Student: The target is a bacterial four helix bundle protein: MDKKIEFSFKRLDVWKIGMKLTNKIYTLLKQFPKEEQFALSAQLKRAVISVPLNIAEGATRRSKKEFIQFIRIALGSLMEVVACLEIAKEQKYSPTVVYEEIEYLIQELYFKLLALEKSLKQLNI

The starting minibinder is: MSERERRRARALRILLRSVRSVVESTLGEGPEALVEKAREAYPELYEELAEVGNPKFYELGLKALAAVARFYARLKEAEEAS

Predicted structure:
Amino acid sequence: MDKKIEFSFKRLDVWKIGMKLTNKIYTLLKQFPKEEQFALSAQLKRAVISVPLNIAEGATRRSKKEFIQFIRIALGSLMEVVACLEIAKEQKYSPTVVYEEIEYLIQELYFKLLALEKSLKQLNI
Amino acid sequence: MSERERRRARALRILLRSVRSVVESTLGEGPEALVEKAREAYPELYEELAEVGNPKFYELGLKALAAVARFYARLKEAEEAS
């Protein structure tokens, strides 16, 4: 039976990890003061949401070359999350252990995105 | 939104644009390339942040880029250990 359109990007590990990271960031953001609502909180939220969104967008494209470009955008956004977290650490909005947990997840996602990009490039030889 | 909040939001956008630019131009080249590209970006970043009236944010920007560089270094070590 031909299923209804199941979003193929949902089977990707990078998308699942990206969503997990997003959820953890949303939980972290609850600890940020209201004065950051239109500053650090907004930028961190925008950056982290951009990660799974670009993975999903890239995965639905027909071209592997296009998918690679979206992976590169996601990598840039992932590093914006790292930068935002450094700013948040300087403000001491959360215990250090919370940032360490998130940073390990970012490391895993970074490796998997690079591996995916490399795999796509090898198929385009 | 207060003027202070507005200036901070603008400064963050400037900083994060610089981070993205450095990262995108050094993908796959490792942490030394990122640090070198970040150093090349420092004068322009400082000028842009000073124009917004927030030069203190320059020090925070250096720390943010250093955190990205340290993150890359950890990734390289983990890759070599595998």

Every structure and every shift in binding here is a prediction, not a measurement.

What does R20W do to the binder?

Tutor: R20, in helix 1, forms a salt bridge with the target's E80 and hydrogen bonds to S77 and the I73 backbone. Tryptophan is predicted to impair binding severely. No reliable complex emerges, probably because the bulky ring fits this polar site poorly.

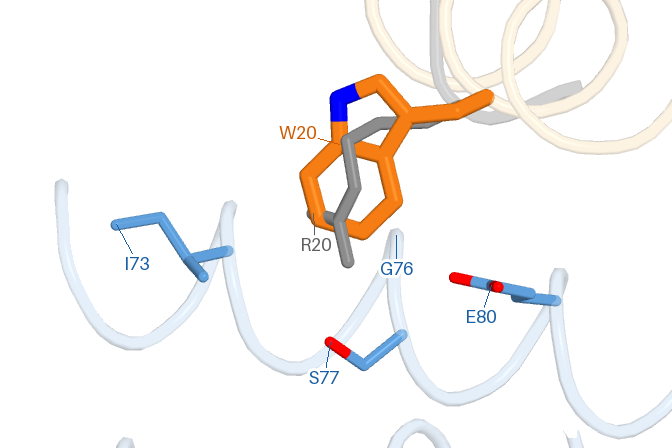
R20W beside target I73, S77 and E80, with the old side chain gray, the new one orange and target residues blue. In every panel, a dashed line is a polar contact in that particular model; the text goes by what most predictions agree on, which may be fewer bonds.

Student: And R20S+L60R?

Tutor: Besides replacing that arginine, this changes L60 in helix 3, which rests on target I87 and E90. Predicted binding is about unchanged, so the starting design remains the running best. The binder shifts, S20 hydrogen bonds to target E80, and R60 finds no lasting partner. Apparently a small polar residue can serve at 20, at least in this pairing.

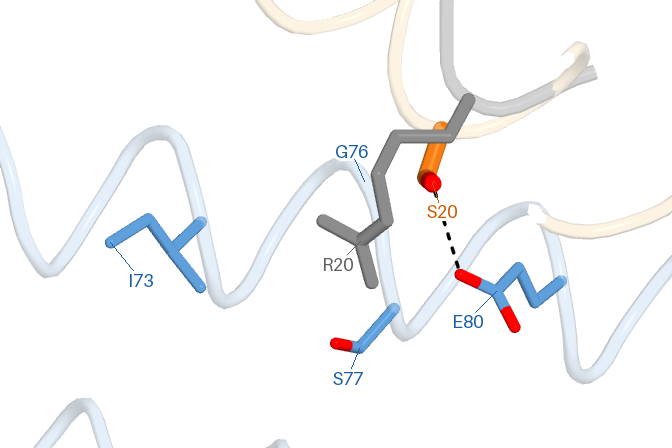
R20S near target G76, S77 and E80.

Student: What about Y72V?

Tutor: The binder's Y72 lies against target M79 and Y110. The variant is roughly level by the score and is not kept. Valine only grazes those residues, suggesting that the ring is dispensable.

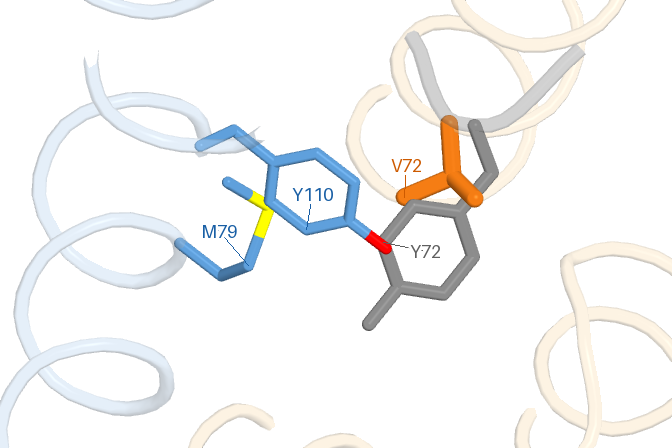
Y72V beside target M79 and Y110.

Student: How does L12F+A64E fare?

Tutor: Binder L12 touches target A39 and L40, while A64 sits against target A83. The pair is predicted to bind far more weakly, with no dependable placement. Crowding at 12 or buried charge at 64 could be responsible.

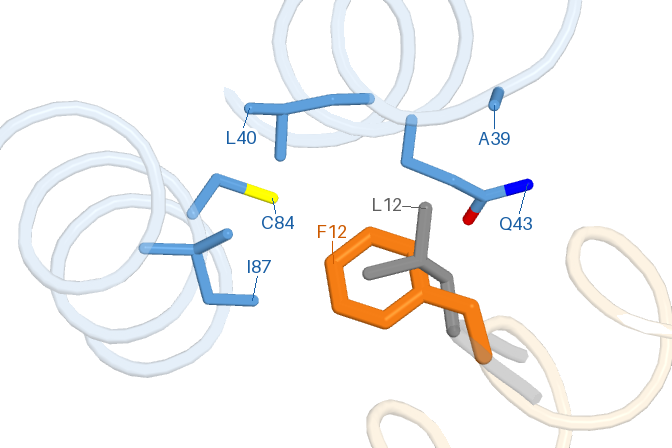
L12F near target A39, L40 and Q43.

Student: What happens with E5R+L16R?

Tutor: In helix 1, E5 brushes target E35, and L16 nestles among target Q43, E80 and C84. This variant is far inferior by the score. Its position on the target is uncertain; replacing a well-packed leucine with a charge is the likelier cause, though unproven.

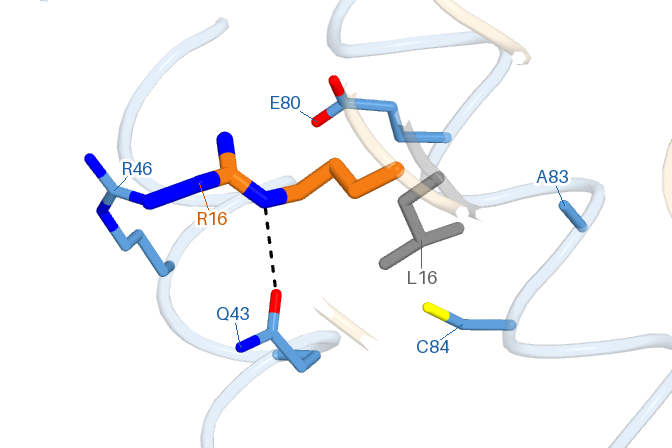
L16R among target Q43, R46, E80 and C84.

Student: And R20Y+K63N?

Tutor: R20 has its polar network, and binder K63 forms a salt bridge with target E90. Together the mutations are predicted to impair binding greatly. No clear binding mode remains. As with tryptophan, a ring may not fit at 20, but losing the lysine could also matter.

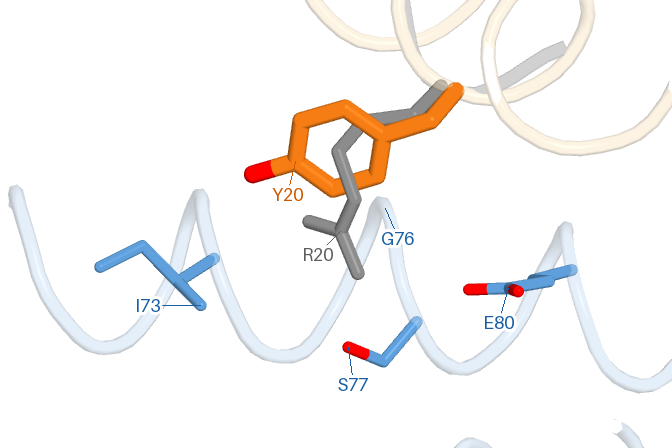
R20Y near target I73, S77 and E80.

Student: What does A64E do alone?

Tutor: It replaces the methyl group facing target A83, and is predicted to bind much more weakly. The complex is poorly defined, plausibly because glutamate is too large and approaches the target's acidic E86 and E90. This mutation suffices to explain the earlier L12F+A64E result, leaving L12F's effect unknown.

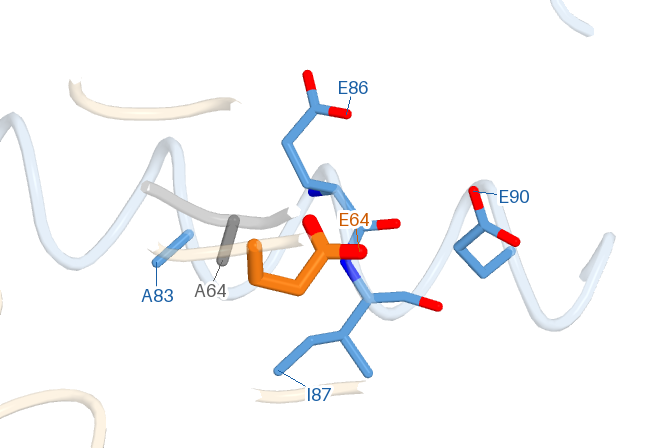
A64E facing target A83, E86, I87 and E90.

Student: How about L16Q+F71H?

Tutor: L16 contacts target Q43, E80 and C84; F71, in helix 3, contacts target M79, I106 and Q107. By the score, the result is far inferior. No trustworthy arrangement appears. Both mutations make hydrophobic contacts more polar, so either could be costly.

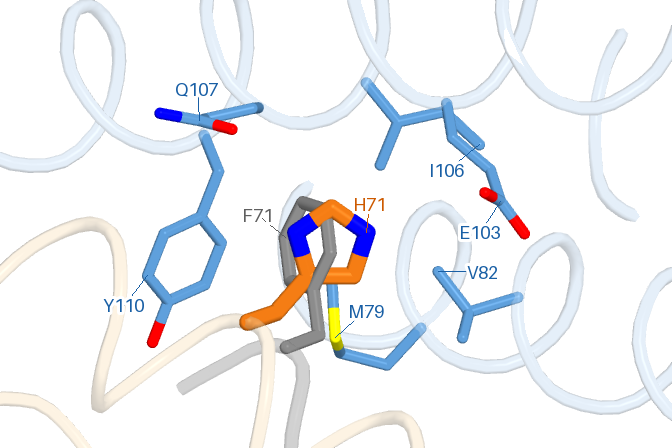
F71H among target M79, V82, I106 and Q107.

Student: What comes of L27F+E77R?

Tutor: L27, in the loop after helix 1, touches target R72 and L75, while binder E77 has no regular partner. The pair is predicted to improve binding and becomes the running best. F27 meets the same residues and R77 stays clear of the target, though the salt bridge from binder R70 to target E86 disappears. The ring may cover the leucine and arginine better, but the charge reversal could also contribute.

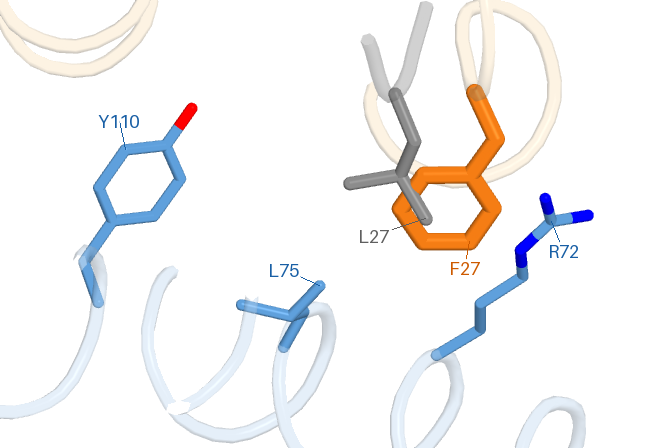
L27F beside target R72 and L75.

Student: On that background, what about K63N+V68W?

Tutor: Binder K63 now only skims target E90, while V68 fits against target M79, V82 and A83. Much weaker binding is predicted. The binder finds no convincing position, perhaps because tryptophan overfills the valine's space, although K63N is not tested alone.

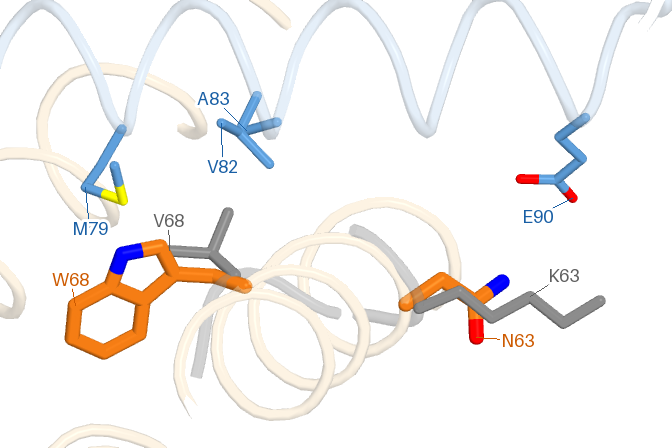
V68W and K63N near target M79, V82, A83 and E90.

Student: And V68P+F71L?

Tutor: V68 shares target M79 and V82 with F71, which also reaches target I106. This variant is inferior by the score. Both new residues retain only M79, so thinner hydrophobic packing is a likely reason, and proline may also distort helix 3.

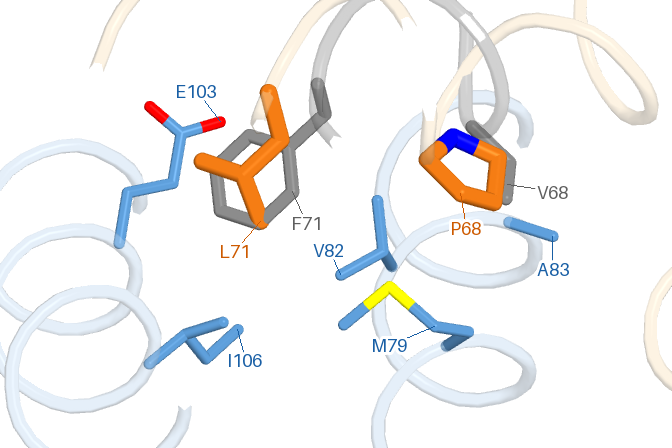
F71L and V68P near target M79, V82, A83 and I106.

Student: How does K63Y+A64R do?

Tutor: K63 lightly touches target E90, and A64 now rests against target I87. The combination is predicted to impair binding heavily, leaving no credible complex. Since glutamate also fares poorly at 64, size may matter more than the sign of the charge, though tyrosine's share is unknown.

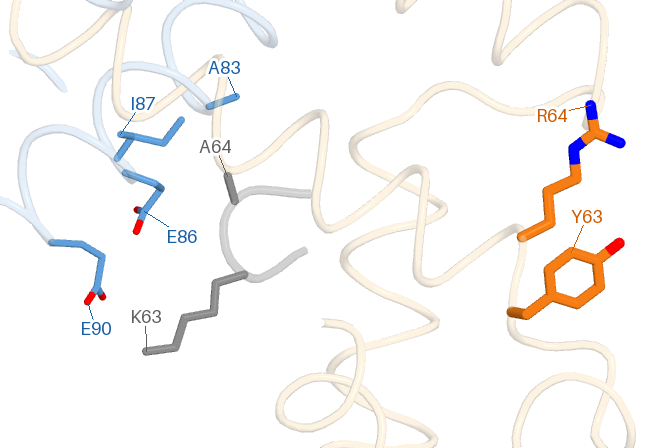
A64R and K63Y, laid onto the earlier design's pose, near target A83, E86, I87 and E90.

Student: What about F27R+F57V?

Tutor: Binder F27 lies against target R72 and L75, and F57, in helix 3, against target I87. The variant is predicted to bind far more weakly. Its placement is unreliable; two aromatic contacts are replaced at once, and the new arginine may repel target R72.

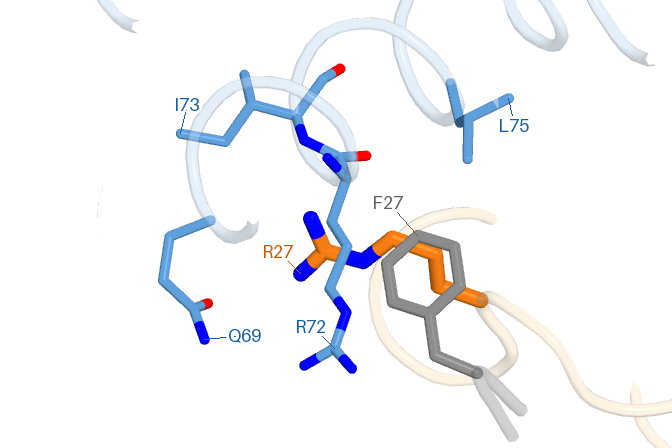
F27R near target Q69, R72 and L75.

Student: And L12A+A67P?

Tutor: Binder L12 covers target A39 and L40, and A67 touches target E86. The score rates this pair far inferior. No well-defined complex forms. Alanine may leave a gap, and proline, which cannot donate a backbone hydrogen bond, may disrupt helix 3.

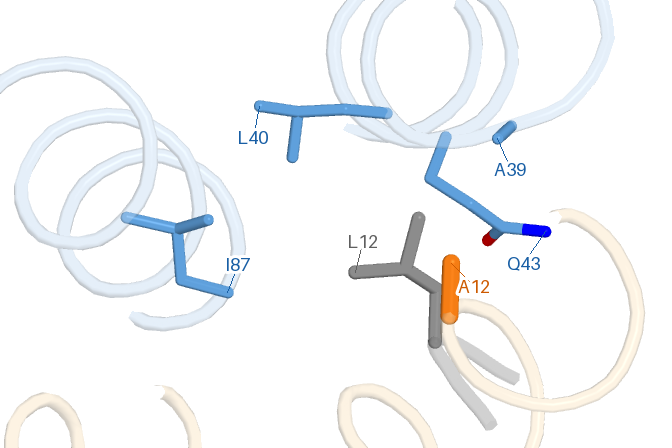
L12A near target A39, L40 and I87.

Student: What does G61A do?

Tutor: G61, in the binder's helix 3, makes no consistent target contact. Alanine is predicted to bind more tightly, so this becomes the running best. A61 also stays off the target, but binder A64 gains contact with target E86. Alanine favors helices more than glycine does, so it may steady the binding face.

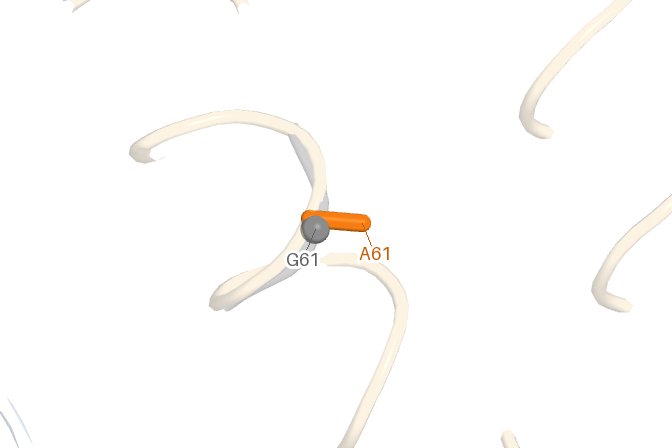
G61A, with no target residue close enough to be drawn.

Student: And E47R?

Tutor: E47 sits in the binder's helix 2, without a steady target partner. The mutation is predicted to leave binding much the same and is not carried forward. R47 has no partner either. Binder E79 gains a salt bridge to target K118 and binder R20 nears target R46, with no evident net effect.

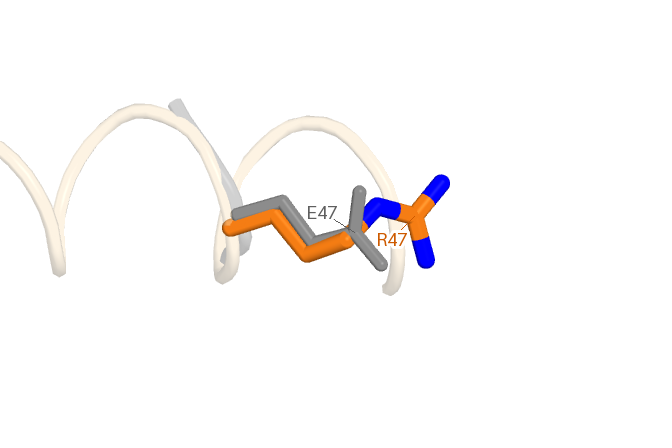
E47R, with no target residue near enough to show.

Student: How does E24L fare?

Tutor: E24, in helix 1, just reaches target I73. Leucine there is predicted to impair binding. It leans on target R72, while binder R20 loses its hydrogen bonds to target I73 and S77 and lies near the like-charged R46. Disturbing that network may outweigh the new contact.

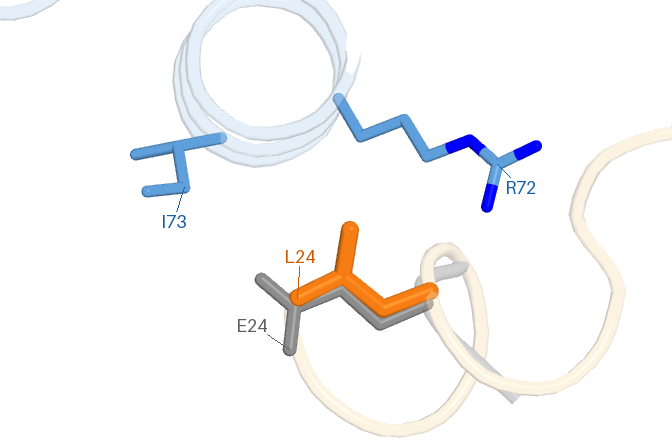
E24L beside target R72 and I73.

Student: What about E24L+F27I?

Tutor: This also replaces the ring lying against target R72 and L75. It is far inferior to the running best by the score. L24 touches target R72 and G76, and I27 keeps the ring's partners, but binder A64 loses target E86 and I87. The drop exceeds that for E24L alone, suggesting that phenylalanine suits 27 better than isoleucine here.

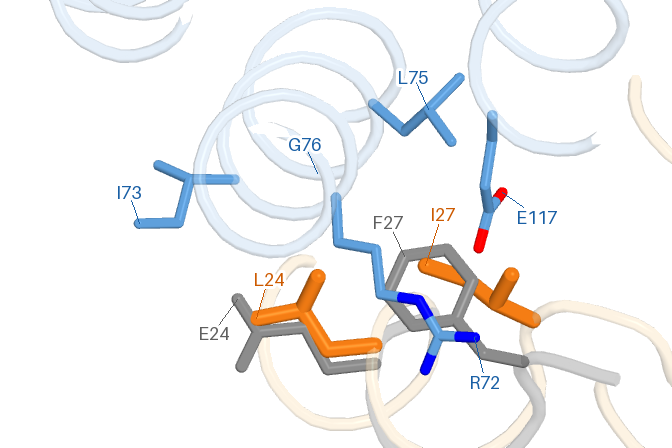
F27I and E24L near target R72, I73, L75 and G76.

Student: Which design is best overall?

Tutor: The one carrying L27F+E77R+G61A, which is predicted to bind far more tightly than the start: MSERERRRARALRILLRSVRSVVESTFGEGPEALVEKAREAYPELYEELAEVGNPKFYELALKALAAVARFYARLKRAEEAS

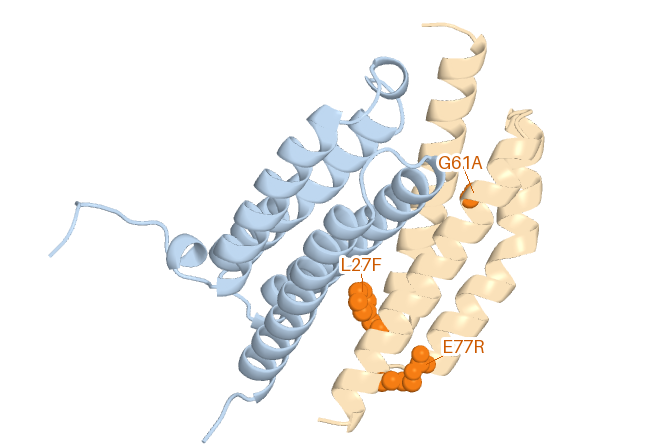
The final complex, with the target pale blue, the binder pale orange and side chains that differ from the start as orange spheres.

Student: What does this target want from a binder?

Tutor: The predictions favor hydrophobic side chains from helices 1 and 3 against the target's surface around M79, V82, A83 and I87. The best design uses binder L16, V19, V23, F57, V68 and F71 there, with L12 on target A39 and L40, and binder L75 on target Y110 and F111. Much of this evidence comes from paired mutations or contacts alone, so individual contributions are uncertain.

They also favor a small alanine at binder position 64, phenylalanine at 27 against target R72 and L75, and alanine over glycine at 61. Position 20 suits a polar side chain that reaches target E80, and 24 does better as glutamate than leucine. Binder positions 47 and 72 tolerate the changes tried. The predictions argue against aromatic rings at 20, large or charged residues at 64 and, more tentatively, polar residues at 16, a bulky ring at 68 and prolines within helix 3.